# A minibinder against glycine transferase, swap by swap

The surface that our binder covered on glycine transferase was made largely of loops, with a few strands and a short, glycine-rich stretch of helix. It offered a mix of aromatic, aliphatic and charged side chains. The 76-residue minibinder lay across it with its second and third helices and the loop between them.

Target sequence: MKIGIMQPYFFPYLGYWQLMKAVDKYVVYDDVNYIKSGWINRNAVLVKGKRHNINVILIAASPNKLINQICVNTDERVQKKLFKTISEYYSKAPFYAQVKPILEKIIFSQEPNLARYLFESIKAVAAYLQIHTELMLSSQIAKDNSLKGYKKVIEISKVLGGTEYLNSFGGFDLYEPHRAEFLANGIVLRYLKMKEIVYPQFNNEFVPNLSIIDVMMFNSPEEIKKMLGDYTVINSEGQA

Starting binder: QIDEDEFDDLFEDFLNSLHNFDFDSDDDDGEEDFLDFVDFVDDLFDPLPDFFSKDFELFEQFERLLFLYQDFLDEQ

Nothing here was measured at the bench: every structure and every outcome came from a computational prediction. Each mutant was built on the best design so far, which we call the template, and compared with it. All swaps were in the binder.

## 1. E63→D, E75→S

In helix 3, E63 rested against the target's Y13 and hydrogen-bonded to W39, while E75 grazed K148 and G149. Predicted affinity after these swaps stood about level with that of the template, which we kept. The shorter D63 hydrogen-bonded to the target's S168 and met G170, and S75 brushed K148. The acid at 63 may simply have traded partners for others of similar worth.

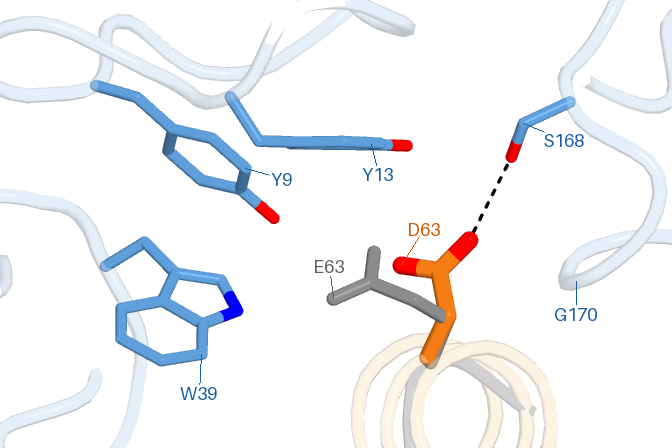
E63→D is shown with the old side chain in gray, the new in orange, and target residues including Y13, W39 and S168 in blue. The close-ups each come from a single predicted structure, whose polar contacts are dashed; a bond that most other predictions lack is treated as absent in the text.

## 2. S53→Q

S53, in the connecting loop, only skimmed the target's R51 and P208. The glutamine mutant was predicted to be the stronger binder, and it became the template. Q53 settled against R51, and elsewhere the binder's K54 met target E205 and its L68 met target D173. The longer side chain may have helped directly or by shifting the fit.

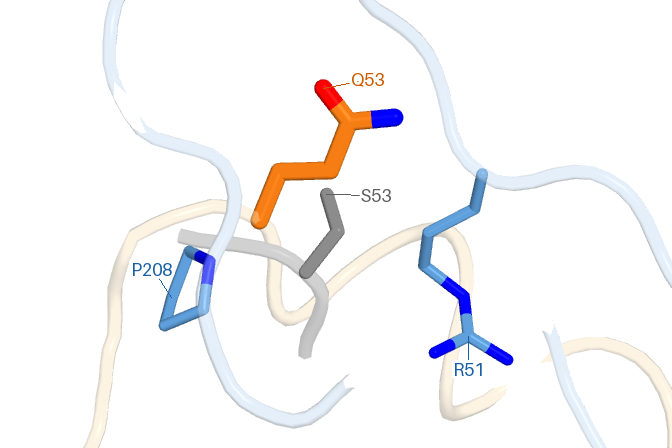
S53→Q is shown beside target R51 and P208.

## 3. P49→L, L66→N

Both P49 and L66 leaned on the target's W39, and L66 also covered G38. Once these swaps were in, modelled affinity was far lower. L49 reached W39 and R51, but N66 made only glancing contact with that target loop. Replacing a hydrophobic cover with a polar amide was a plausible cost, though losing the proline could also have altered helix 2.

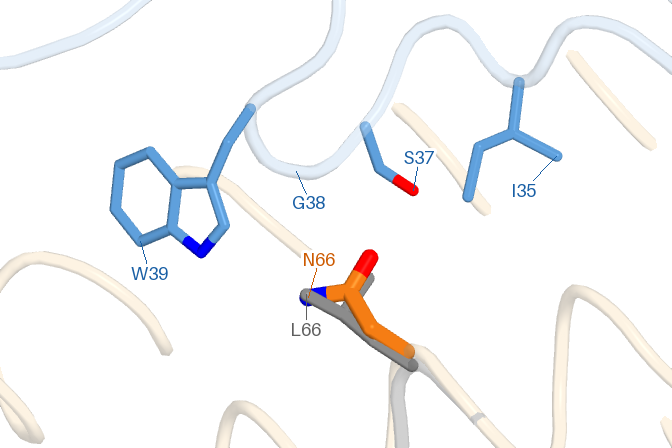
L66→N is shown with target I35, S37, G38 and W39.

## 4. V41→F

V41, in helix 2, had no consistent contact with the target. The prediction classed this swap as affinity-reducing. F41 pressed on the target's S37, while the binder's D42 lost its packing there and its K54 parted from target E205. The bulky ring probably displaced a better arrangement, so a new contact need not be a gain.

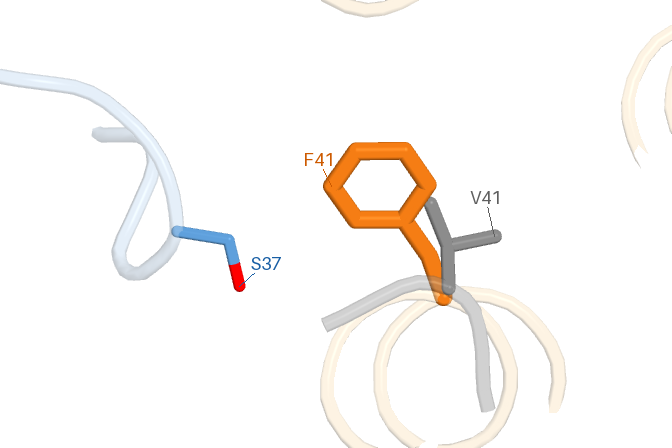
V41→F is shown next to target S37.

## 5. K54→R, E63→R

K54 formed a salt bridge with the target's E205, and E63 hydrogen-bonded to its W39. The arginines rendered the binder far less potent in predicted binding. The mutant could not be placed reliably, so its contacts were unknown. Reversing the charge at 63 seemed a likelier cause than the conservative change at 54, but neither was tested alone.

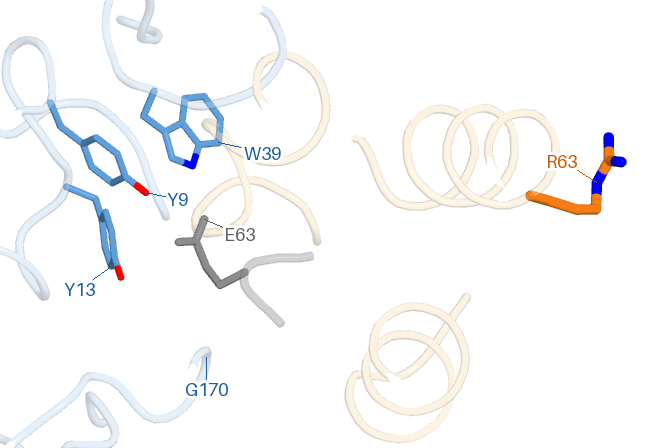
E63→R is shown near target Y9, Y13, W39 and G170, with the mutant laid onto the template's pose.

## 6. R64→M, L66→Y, E75→L

R64 lay on the target's G170 and paired with D173, L66 covered G38 and W39, and E75 touched K148. With these swaps, expected affinity fell steeply. No trustworthy bound arrangement emerged. Methionine could not supply the salt bridge, and tyrosine may have crowded the target's loop, but both explanations remained guesses.

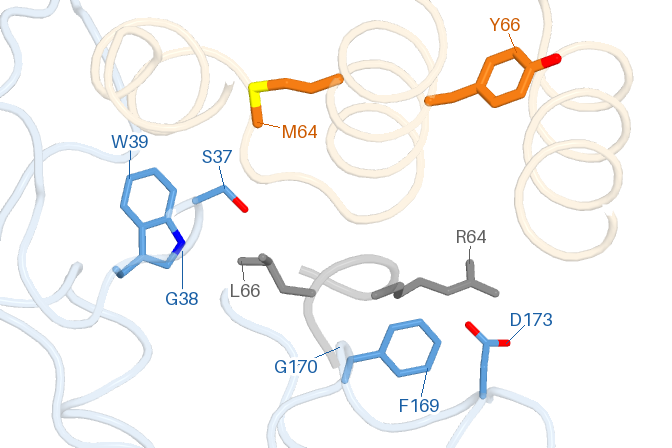
L66→Y and R64→M are shown near target G38, W39, G170 and D173, with the mutant laid onto the template's pose.

## 7. Q53→S, R64→K

Q53 rested on the target's R51, and R64 bridged to D173 while touching G170. Computed affinity after the swaps stood below the template's. S53 hydrogen-bonded to R51 and, through its backbone, to target N209. K64 lay on target F169 and G170 without the salt bridge, and the binder's K54 let go of E205. Those lost charge pairs may have outweighed the new bonds.

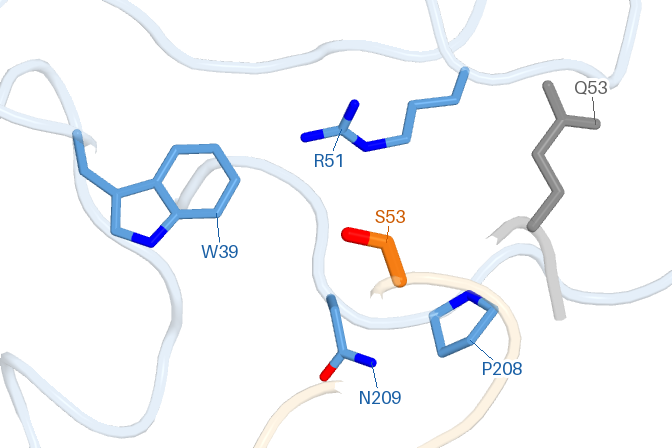
Q53→S is shown with target W39, R51, P208 and N209, with the old binder laid onto the new pose.

## 8. R64→K, L68→F

R64 paired with the target's D173, and one helical turn along, L68 touched D173 and L174. This mutant was predicted to be neither clearly stronger nor weaker, so the template stayed. Here K64 held the salt bridge, and F68 kept leucine's partners. Either both swaps were tolerated, or a gain from one offset a loss from the other.

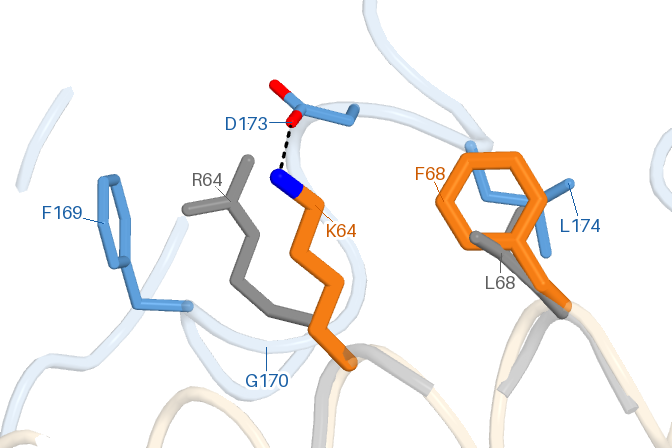
R64→K and L68→F are shown with target F169, G170, D173 and L174.

## 9. F45→L, P49→L, L66→N

F45 grazed the target's S37 and R42, P49 sat on W39, and L66 covered G38 and W39. With all three swaps in place, predicted affinity was lower. L45 nestled against S37, L49 stayed on W39, and N66 touched W39 and hydrogen-bonded to the S37 backbone. The drop was milder than in mutant 3, which differed only at 45, suggesting that leucine helped there.

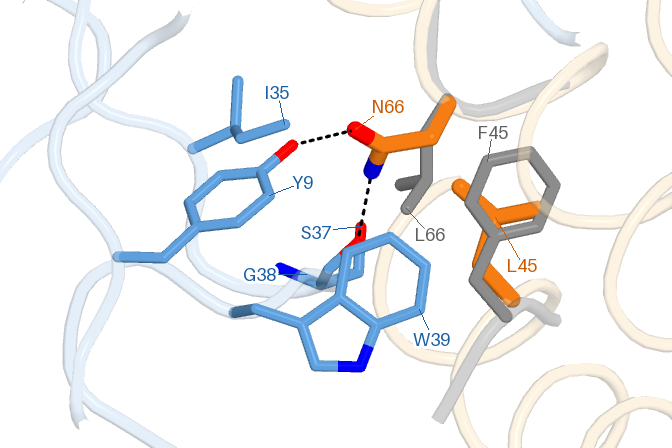
L66→N and F45→L are shown with target I35, S37, G38 and W39.

## 10. D50→Q, F56→K, F67→E

D50 paired with the target's R51, F56 lay on E196 and P208, and F67 sat among M6, N167, G170 and G171. This set was computed to be affinity-reducing. Q50 had no lasting partner, K56 formed a salt bridge with E196, and E67 hydrogen-bonded to N167 and stayed on the glycines but left M6. The new polar contacts apparently did not repay the lost aromatic packing and R51 bridge.

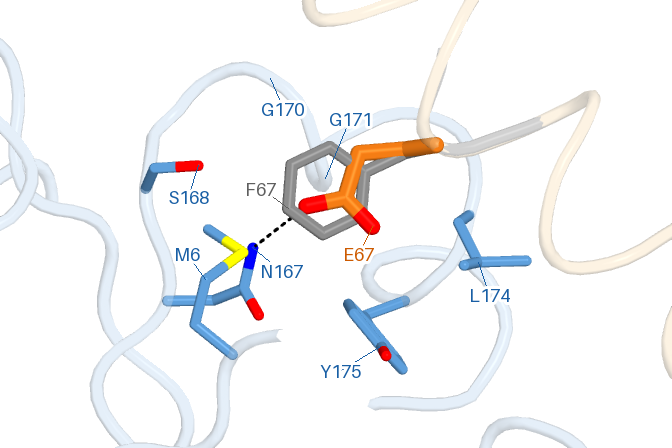
F67→E is shown among target M6, N167, G170 and G171.

## 11. E31→N, F67→R

E31 just reached the target's N64, and F67 occupied the patch formed by M6, N167, G170 and G171. The swaps left the binder much less potent in modelled binding. N31 hydrogen-bonded to N64, while R67 bonded to target S168 and touched M6, G170 and L174. The binder's Q70 lost its hydrogen bond to Q7 and its packing on V32. Glycines expose flat backbone, which probably suited a ring better than either charge tried.

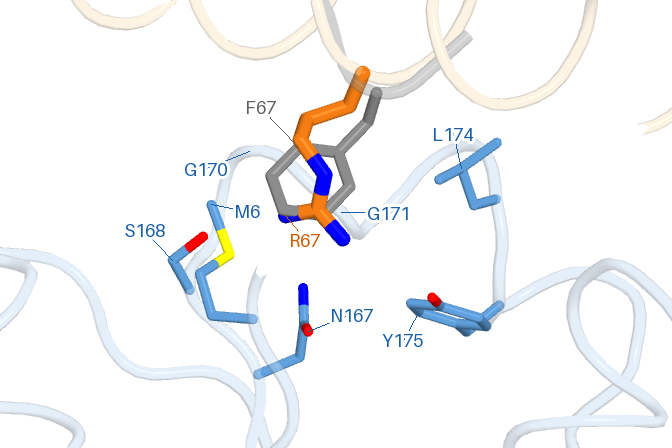
F67→R is shown among target M6, S168, G170 and L174.

## 12. F45→L, Q53→S, Q76→R

F45 lightly touched the target's S37 and R42, Q53 lay on R51, and the terminal Q76 had no regular partner. With these swaps, expected affinity increased, and all three entered the template. L45 fitted against S37, S53 stayed on R51, and R76 hydrogen-bonded to target N64. The binder's loop also gained contacts with F206 and N209. A benefit from L45 would agree with mutant 9, but the credit could not be divided. Glutamine at 53 was evidently dispensable in this setting.

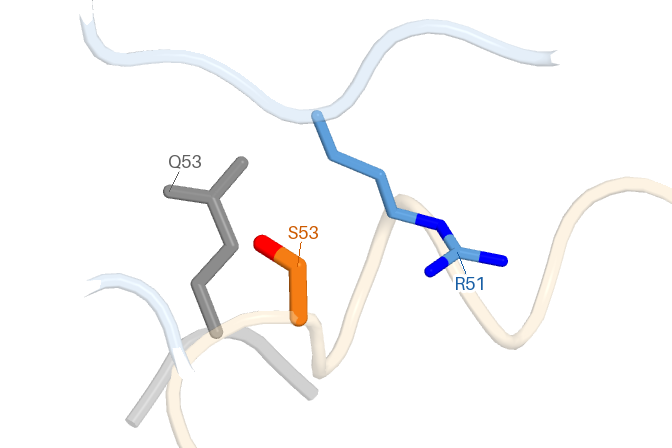
Q53→S is shown beside target R51.

## 13. R64→I

R64 still lay on the target's G170 and formed its salt bridge with D173. Predicted affinity after this lone swap stood far below the template's. I64 touched both residues but had no charge to offer. The lost bridge was the likeliest reason, perhaps compounded by the poorer fit of a β-branched residue in a helix.

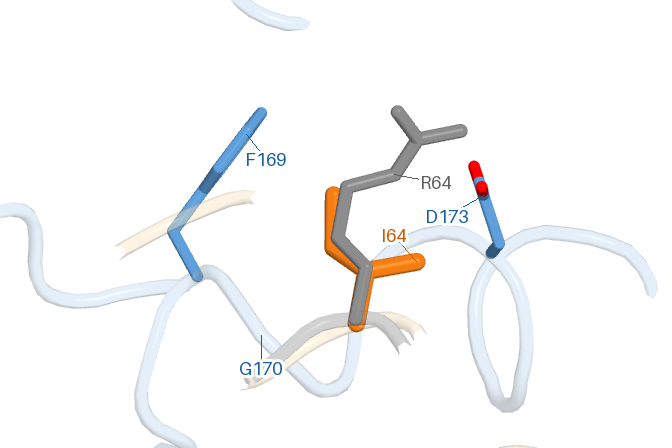
R64→I is shown with target F169, G170 and D173.

## 14. L35→T

L35, in helix 2, rested on the target's P63. The threonine mutant was modelled as about equal in strength to the template and was not carried forward. T35 left P63 and only brushed N64, suggesting that the leucine's contact had contributed little.

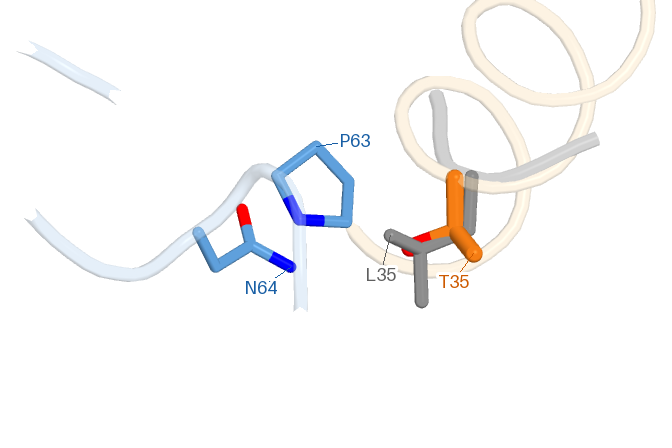
L35→T is shown near target P63 and N64.

## 15. D24→S, L68→F

In this template, neither D24 nor L68 touched the target consistently. Once both swaps were in, computed affinity was higher, and the mutant became the template. S24 still had no steady partner, whereas F68 lay across the target's D173 and L174. The ring's greater reach was the simplest explanation, although an indirect effect of removing the charge at 24 remained possible.

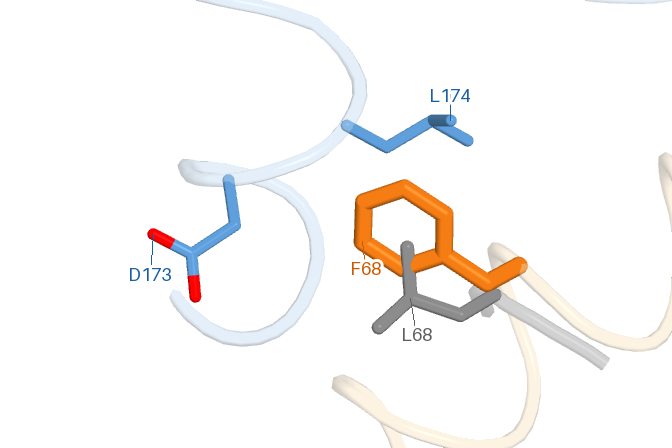
L68→F is shown with target D173 and L174.

## 16. P49→L, F52→M, L66→N

P49 sat on the target's W39, F52 grazed N209, and L66 covered G38. The prediction classed this trio as strongly affinity-reducing. L49 left W39 and skimmed R42, M52 remained marginal, and N66 hydrogen-bonded to target Q7 and Y9. The binder's F56 also slid from V198, F206 and P208 to M194. The new hydrogen bonds apparently could not make up for the lost packing.

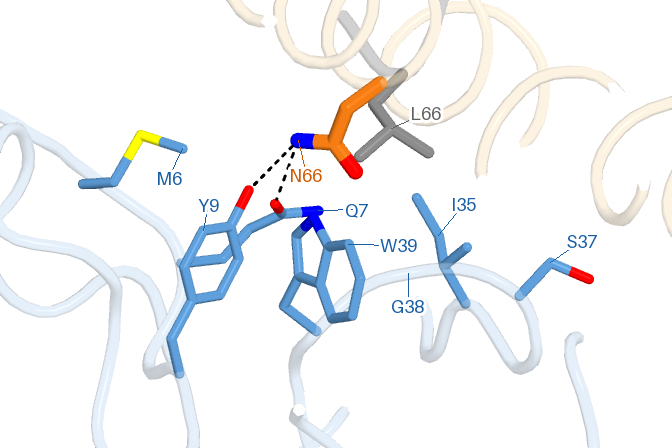
L66→N is shown with target Q7, Y9, G38 and W39.

## 17. F52→M, R64→K, L66→N

F52 lay at the fringe of the target's N209, R64 paired with D173, and L66 rested on G38. These swaps rendered the binder far less potent in predicted binding. M52 had no stable contact, K64 kept the bridge, and N66 again bonded to target Q7 and Y9. With P49 intact this time, suspicion fell more heavily on N66, whose amide may have been costly to pull out of water.

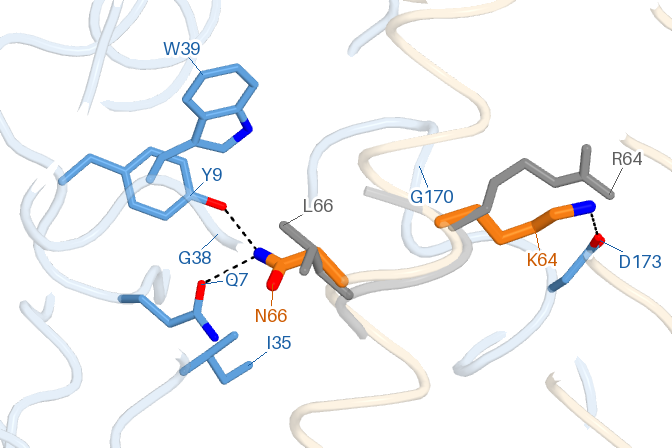
L66→N and R64→K are shown with target Q7, Y9, G38 and D173.

## 18. F11→R, D50→Y, R76→Y

F11, in helix 1, touched the target's D173, D50 paired with R51, and R76 by now only grazed N64. With these swaps, expected affinity decreased. R11 formed a salt bridge with D173, Y76 remained at the edge of N64, and Y50 found no lasting partner. As in mutant 10, losing the bridge to R51 was a plausible cause, though other swaps came with it.

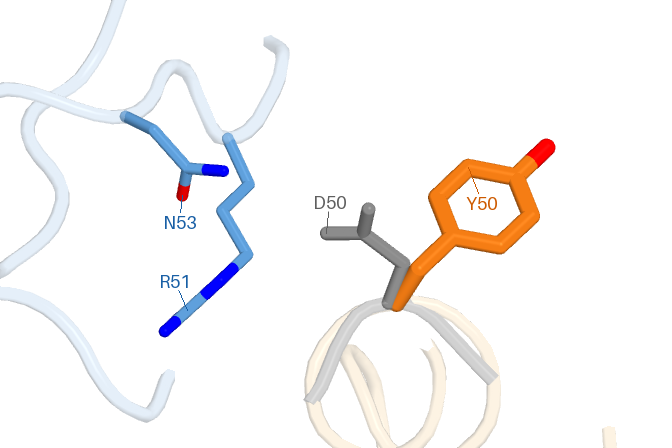
D50→Y is shown near target R51 and N53.

## What this target wanted

The best design was mutant 15, predicted to bind far better than the start and with a confidently modelled interface. It carried D24→S, F45→L, L68→F and Q76→R, with position 53 back at serine.

Final binder: QIDEDEFDDLFEDFLNSLHNFDFSSDDDDGEEDFLDFVDFVDDLLDPLPDFFSKDFELFEQFERLLFFYQDFLDER

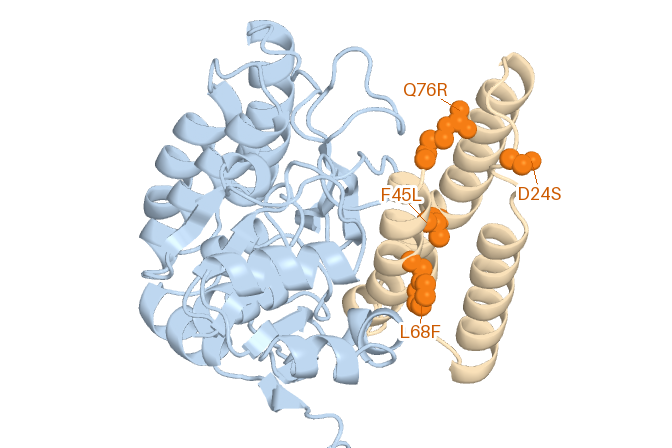
The whole final complex is shown with the target in pale blue, the binder in pale orange, and side chains that differ from the start as orange spheres.

Helix 3 carried most of the interface. There the predictions favored a positive charge at 64, preferably arginine, to pair with the target's D173. On evidence from combined swaps, they also favored an acid at 63 near target Y13 and S168, leucine at 66 over G38, phenylalanine at 67 against M6, G170 and G171, and probably phenylalanine at 68 beside L174. The binder's F59 and F62 lay on target W39, and its Q70 and D74 bonded to the N33 backbone, but these were never varied.

In helix 2 and the loop, the favored designs had leucine at 45 against target S37, proline at 49 on W39, aspartate at 50 paired with R51, and phenylalanine at 56 on P208. The predictions argued against a bulky ring at 41 or an uncharged residue at 64, and, less directly, against arginine at 63, asparagine or tyrosine at 66, and either charge at 67. Overall, they favored keeping hydrophobic packing and the salt bridges to D173 and R51 over trading them for new polar contacts.